Q: The target is the CRISPR system Cms protein Csm2 from Desulfobacterales: MNFWKDKEKGHVNAELFSKEAERMAEKLGNEGKNFKGKIDKNKSSQIRKFYDELVRLADEVRHAPERWPLIEPRVHMLVAKAAYASGRGLVSDGFRGFIQDGATSVSNPEELQIWKDYFESIIGFFKMKYPKD

The starting nanobody, numbered sequentially along its chain, is: EVQLVESGGGLVQAGGSLGLSCSASGLEFSFSLMGWYRQAPGKQREFVARIVGEITPNYADTVKGRFTISRDNAKNTVYLQMNSLKPEDTAVYYCSSLDLDGEEYWGQGTLVTVSS

Co-folded model of the target and the binder:
């Protein structure tokens, strides 16, 4: 997962919030469809559980950046949660891979905020395409 | 009840190697984030290594390339192989776990002393 266009200058990779978010939302929808074309895996409610936890962690570290060493393991725990949900058929392997890539790419509070915003953009595109899943 | 028991600590000369293990019970080991932290006298506990899920190990910069974390889910055991040890690696090493409910557990620690 590439958060930066130019990390030293603080320039965020804006494609995360547009092209990449739309592509991921489309992938999650395609993987989530059953044989009738209805979303069965990656339902908005399941994806939102992960997003809500990510928001909570990002908010905690934004208010207290010195707590990052305490928050980082909980960010990594999303990998185990995604694996658990995937094994139960609730999310696709592509969603599990997205969580794993994000959680293992984030190394500081700023990158956690960027990942949160990227995930929010994915949900926006997903909800637009599947408003009643 | 969750229990984490470290073993393998001891005295080793600089440049040497030492293997630590942590036996876990009372938890869903396969879905637990397992880790190693260390605390030198008079210092704050610091992260050393963690391993979660399907083989995504993560290391502190100070140990990267020298230390290797691994796990054996069949034995409910996490390992820390420490190579090229330095006197600054002297610390009490703690095993940790984080479960699916967000609960954190700690072992009692094992002392590693690296002599010059």
């Amino acid at each position: 997962m590439n958060f930066w266009k130019d990390k030293e200058k603080g320039h965020v990779n804006a494609e995360l919030f547009s092209k990449e978010a739309e592509r991921m939302a489309e992938k999650l929808g395609n993987e989530g469809k059953n044989f009738k074309g209805k979303i069965d895996k990656n339902k908005s409610s399941q994806i939102r559980k992960f997003y809500d936890e990510l928001v909570r962690l990002a908010d905690e570290v934004r208010h207290a950046p010195e707590r990052w060493p305490l928050i980082e393991p909980r960010v990594h725990m999303l990998v185990a949660k995604a694996a658990y949900a995937s094994g139960r058929g609730l999310v696709s392997d592509g969603f599990r891979g997205f969580i794993q890539d994000g959680a293992t790419s984030v190394s500081n509070p700023e990158e956690l905020q960027i990942w949160k915003d990227y995930f929010e953009s994915i949900i926006g595109f997903f909800k637009m395409k599947y408003p009643k899943d | 009840e969750v229990q984490l028991v470290e073993s393998g600590g001891g005295l080793v000369q600089a440049g040497g190697s030492l293997g630590l293990s942590c036996s876990a019970s009372g938890l869903e080991f396969s879905f637990s984030l397992m880790g190693w932290y260390r605390q030198a006298p008079g210092k704050q506990r610091e992260f050393v290594a963690r391993i979660v899920g399907e083989i995504t190990p993560n290391y502190a910069d100070t140990v990267k390339g020298r230390f290797t974390i691994s796990r054996d889910n069949a034995k409910n055991t996490v390992y820390l192989q420490m190579n090229s040890l330095k006197p600054e690696d002297t610390a009490v090493y703690y095993c940790s776990s984080l479960d699916l409910d967000g609960e954190e557990y700690w072992g009692q620690g094992t002392l590693v002393t690296v002599s010059s």

A: All structures and binding effects here are computed predictions rather than experimental measurements.

Q: How does the nanobody fare with F31->W, R50->H, T56->I and G102->R?

A: This candidate scores below the starting design, which remains the parent. In the parent, F31 rests on target A83 and Y84, R50 lies against target P73 and H76, and the G102 backbone hydrogen-bonds to target R74. T56 has no stable contact. The candidate cannot be placed reliably, so its own contacts are unknown.

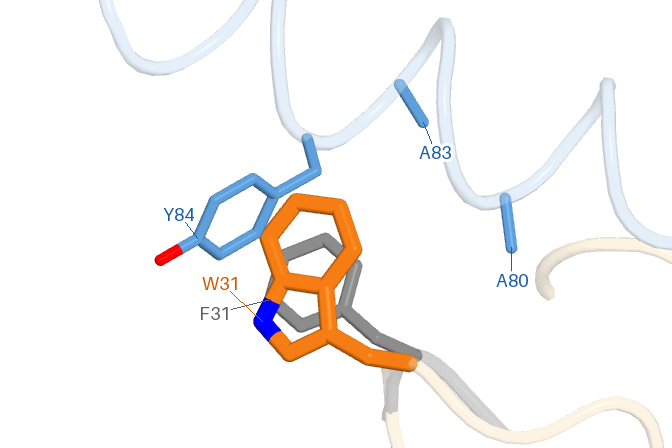
F31->W is overlaid on the parent's pose near target A80, A83 and Y84, with the old side chain gray, the new one orange and target residues blue. Each close-up shows one of several predicted models, with close polar atoms joined by dashes; a bond that most other predictions lack is treated as absent in the text.

Q: What about T56->V with L98->M?

A: The pair is predicted to be beneficial and becomes the parent. Binder position 56 has no consistent contact before or after. In CDR3, M98 keeps leucine's contacts with target R74 and M77 but loses P73, and the hydrogen bond from binder G102 disappears. These contacts do not explain the gain.

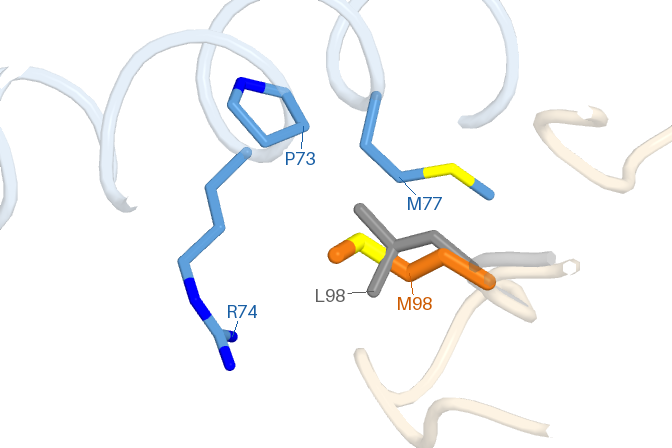
L98->M is shown with target P73, R74 and M77.

Q: And N58->S with D99->N?

A: They are predicted to be neutral, so the parent stays. N58 packs against target H76, which the shorter serine only brushes, while either residue at binder position 99 just grazes target M77. Close packing at position 58 may matter little.

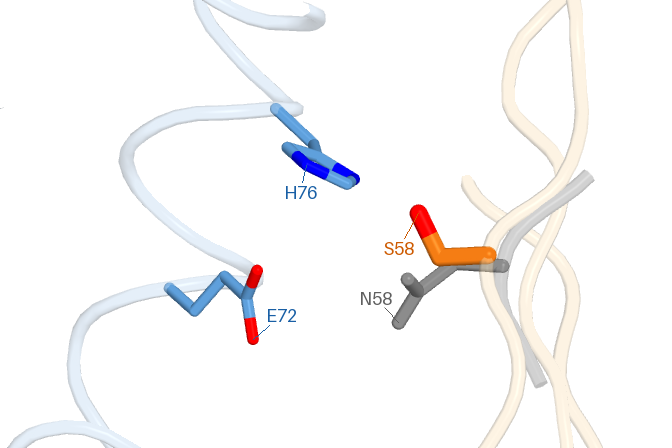
N58->S appears beside target E72 and H76.

Q: What do R50->L and G102->V do?

A: They are computed to be strongly unfavorable. In this parent, R50 forms a salt bridge with target E72 besides touching P73 and H76, while G102 has no lasting partner. Leucine cannot supply that charge pairing, a plausible cost, but no dependable pose emerges and valine may contribute.

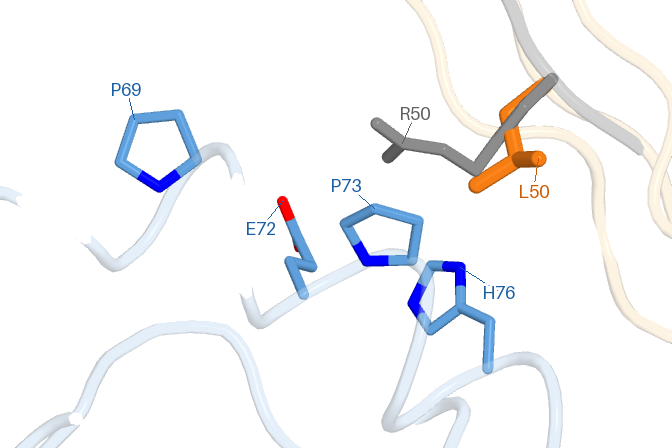
R50->L is overlaid on the parent's pose near target P69, E72, P73 and H76.

Q: How about F31->I, R50->Q, I55->V and L100->Y?

A: The candidate scores far below the parent, and its placement is uncertain. All four original residues touch the target, including I55 at target Q100 and L100 across target M77, A80, K81 and Y84. With so much altered, no single change can be blamed.

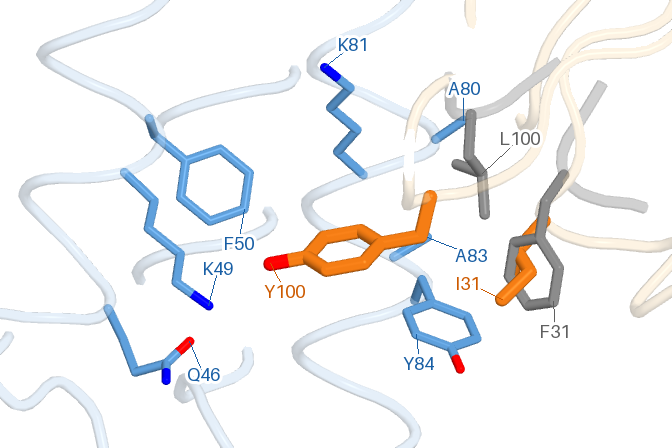
L100->Y and F31->I are shown with target Q46, K49, F50, A80, K81, A83 and Y84.

Q: What happens with F31->Y, L33->V, D99->N and G102->I?

A: The set is predicted to be strongly deleterious, leaving no trustworthy pose. Tyrosine adds a hydroxyl to the ring that meets target A83 and Y84, and valine shortens a side chain that reaches target P73 and H76. Either could disturb CDR1 packing, though the CDR3 changes may also matter.

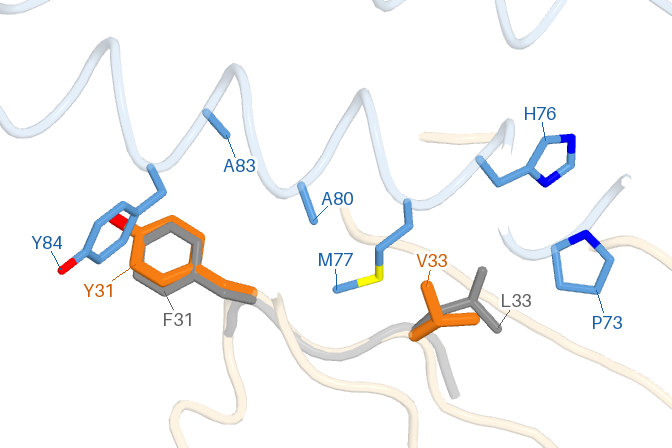
F31->Y and L33->V appear with target P73, H76, M77, A80, A83 and Y84.

Q: And F31->W, S32->K, D99->M and L100->R?

A: Together they score far below the parent, with no clear binding position. S32 and D99 have little contact to lose, whereas F31 and L100 both lean on target Y84. A bulkier ring and a new charge may fit that largely nonpolar patch poorly.

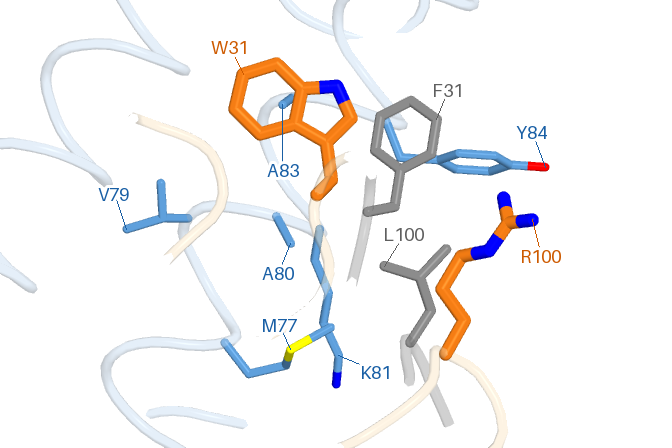
L100->R and F31->W are overlaid on the parent's pose near target M77, V79, A80, K81, A83 and Y84.

Q: What comes of I55->T with L100->A?

A: This is computed to be highly unfavorable, and the pose is unresolved. Alanine is probably too short to span target M77 to Y84 as leucine does, although threonine could also weaken the contact with target Q100.

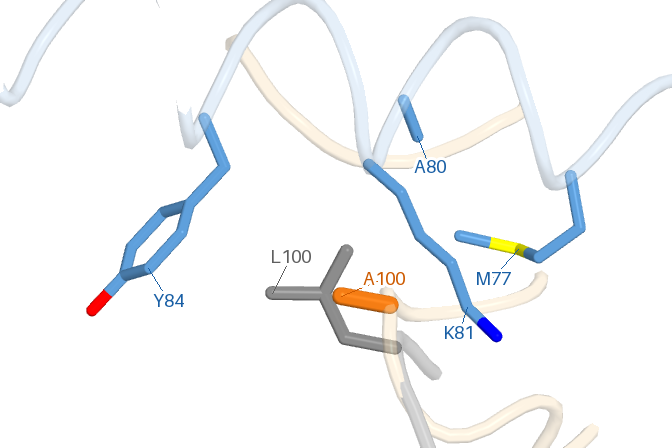
L100->A is shown with target M77, A80, K81 and Y84.

Q: How do S32->R and I55->L compare with the parent?

A: They score far below it and yield no reliable pose. S32 has no regular partner, and leucine retains the hydrophobic character of I55, which meets target Q100. The contacts offer no clear reason for so large a drop.

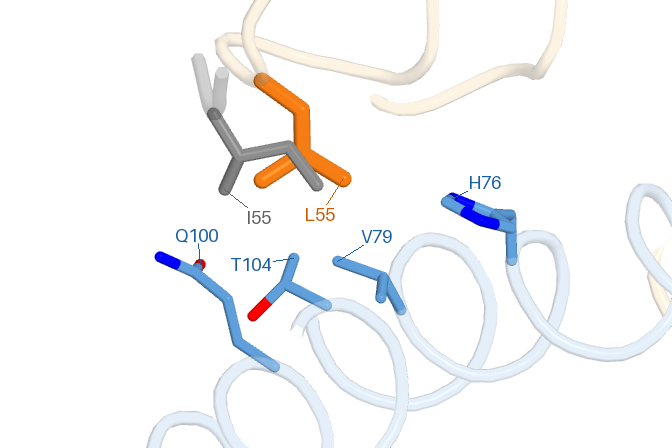
I55->L appears with target H76, V79, Q100 and T104.

Q: What about R50->N with V52->H?

A: The pair is predicted to be strongly deleterious. Asparagine cannot replace the salt bridge to target E72, and histidine brings a larger, polar ring where V52 sits on target V79 and A80. Both are plausible costs, but the new contacts cannot be established.

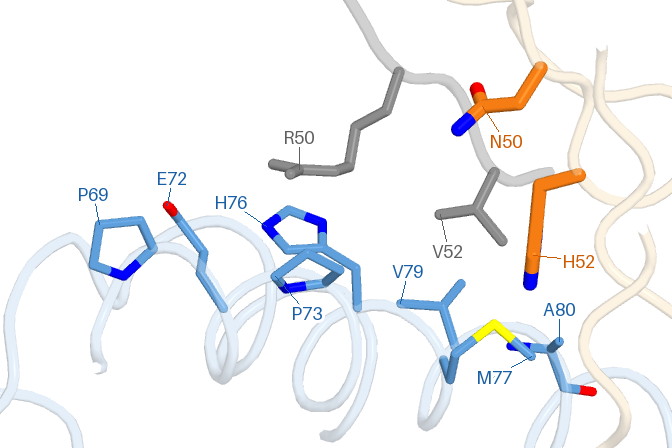
V52->H and R50->N are shown with target P69, E72, P73, H76, M77, V79 and A80.

Q: And L100->E alone?

A: It is computed to be strongly unfavorable, with no convincing pose. Leucine lies among target M77, A80, K81 and Y84. Despite the nearby lysine, this site appears to want nonpolar packing, and burying a carboxylate would be costly.

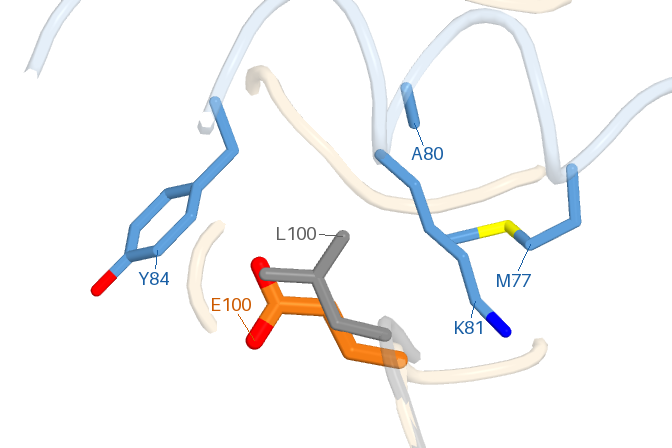
L100->E is overlaid on the parent's pose near target M77, A80, K81 and Y84.

Q: What is the result of F31->P with R50->N?

A: The candidate scores far below the parent and has no settled placement. It removes both the ring against target A83 and Y84 and the charge paired with target E72. Proline may also distort CDR1.

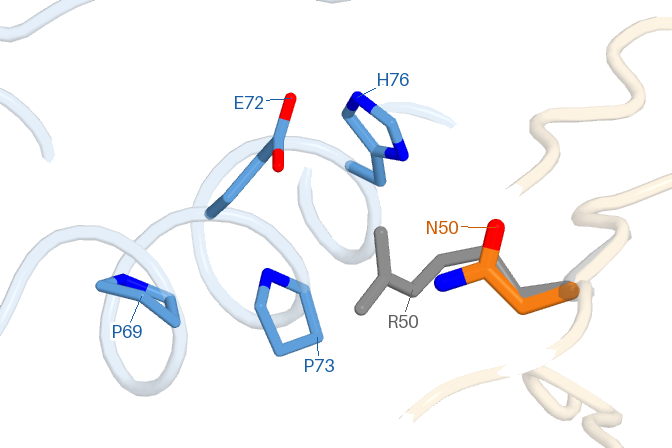
R50->N is overlaid on the parent's pose near target P69, E72, P73 and H76.

Q: And G102->Y alone?

A: It is predicted to be strongly beneficial and is carried forward. Where glycine has no stable contact, tyrosine hydrogen-bonds to target E53 and packs against E53, R74, M77 and K81. Binder M98 also gains contact with target P73, and the binder's L100 backbone gains a hydrogen bond to target K81. The ring seems to cover unused surface and help seat CDR3.

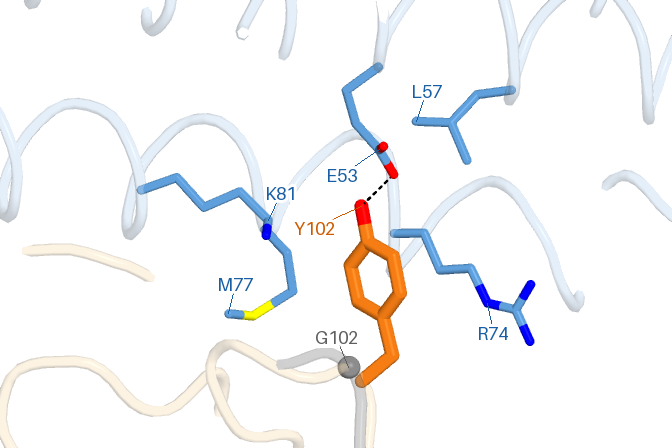
G102->Y is shown with target E53, L57, R74, M77 and K81.

Q: What does Y102->P do?

A: It scores far below the new parent, without a dependable pose. Proline has neither the aromatic ring nor the hydroxyl, so it probably forfeits tyrosine's packing and its bond to target E53 while constraining the loop.

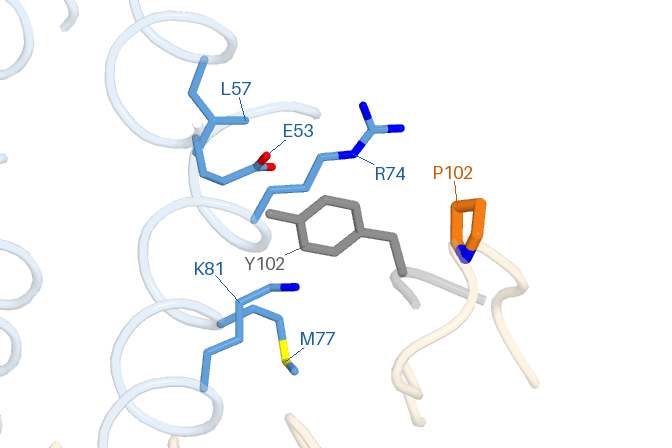
Y102->P is overlaid on the parent's pose near target E53, L57, R74, M77 and K81.

Q: How about R50->K with G53->H?

A: They are computed to be highly unfavorable. Lysine keeps the charge but loses the salt bridge, only grazing target E72, P73 and H76. Histidine brushes target A83, where glycine has no firm contact. Binder V52 also loses target V79 and A80, and binder N58 loses target H76. Arginine's reach and shape may matter, or histidine may displace CDR2.

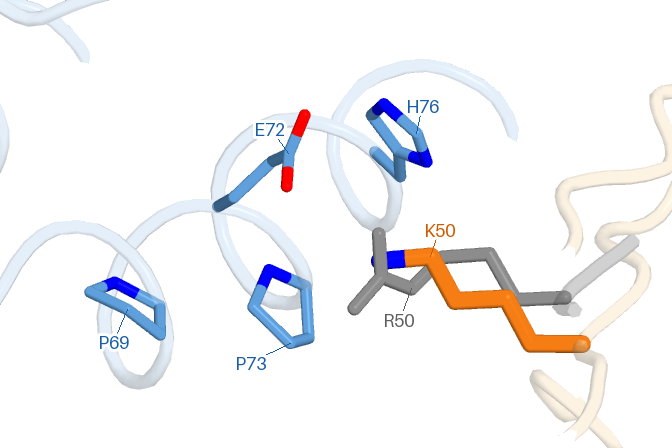
R50->K appears with target P69, E72, P73 and H76.

Q: What happens with V56->Q, N58->Y, L100->Q and Y102->W?

A: The set is predicted to be strongly deleterious, and its pose is uncertain. In this parent, V56 touches target T104 and N58 touches target H76. Both are replaced, while binder position 100 turns polar and 102 loses its hydroxyl, so the causes cannot be separated.

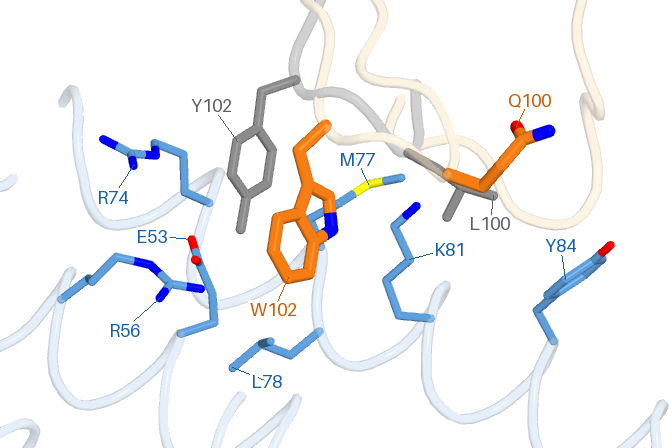
Y102->W and L100->Q are shown with target E53, R56, R74, M77, L78, K81 and Y84.

Q: And L100->R with Y102->Q?

A: This candidate scores far below the parent and cannot be positioned reliably. Both original residues pack against target M77 and K81. Arginine may be repelled by that lysine, and glutamine, though able to hydrogen-bond, lacks tyrosine's broad ring.

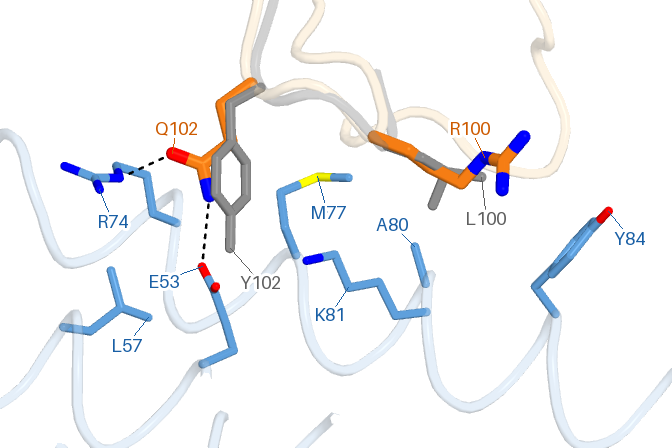
Y102->Q and L100->R appear with target E53, L57, R74, M77, A80, K81 and Y84.

Q: What about E28->F, G53->L, I55->D and L100->M?

A: The combination is computed to be favorable and is kept. From previously unengaged binder positions, F28 reaches target Y84 and L53 reaches target A83. Binder position 55 has no persistent contact in either this parent or the candidate. M100 loses target A80 but retains M77, K81, Y84 and the backbone hydrogen bond to K81. The added hydrophobic coverage may explain the gain, though no change is isolated.

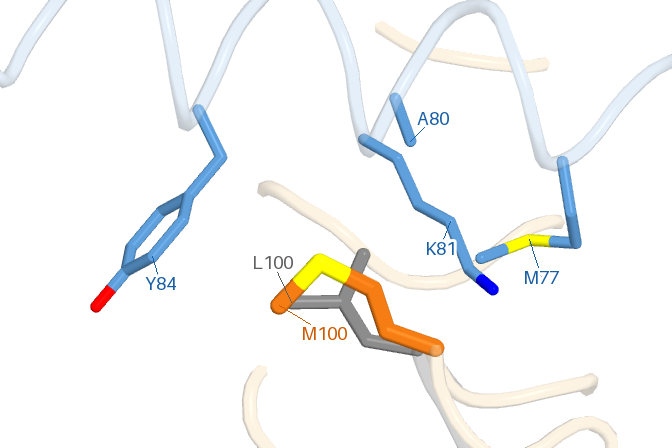
L100->M is shown with target M77, A80, K81 and Y84.

Q: Which design comes out best overall?

A: The one carrying E28->F, G53->L, I55->D, T56->V, L98->M, L100->M and G102->Y. It scores far above the start, with a confidently predicted interface: EVQLVESGGGLVQAGGSLGLSCSASGLFFSFSLMGWYRQAPGKQREFVARIVLEDVPNYADTVKGRFTISRDNAKNTVYLQMNSLKPEDTAVYYCSSMDMDYEEYWGQGTLVTVSS

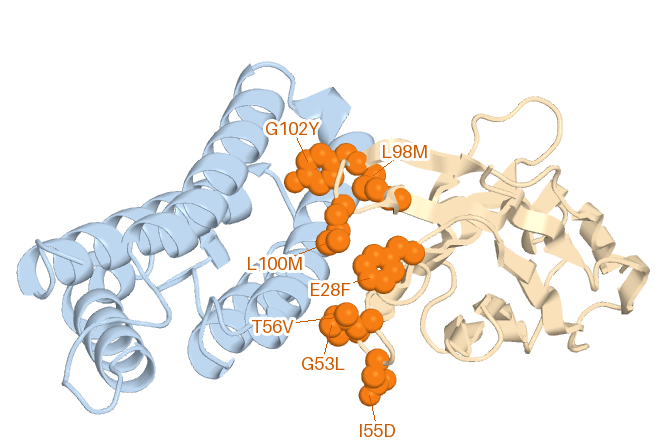
The final complex shows the target in pale blue and the binder in pale orange, with side chains that differ from the start as orange spheres.

Q: What does this target want from a binder?

A: The predictions favor broad hydrophobic coverage of its helical surface, with polar partners for two glutamates. The clearest preference is tyrosine at binder position 102, which packs widely and hydrogen-bonds to target E53. Arginine at binder position 50 pairs with target E72, and every candidate replacing it scores lower, though always alongside other changes.

At binder position 100, the predictions favor leucine or methionine against target M77, K81 and Y84. Around it, aromatic binder residues F28 and F31 meet target Y84, aliphatic V52 and L53 cover target V79, A80 and A83, and binder L33 and M98 share target P73 and M77.

The firmest things to avoid are glutamate at binder position 100 and proline at 102. Combined changes also caution, less conclusively, against replacing binder F31 or R50, or putting a tiny, polar, aromatic or positively charged side chain at 100.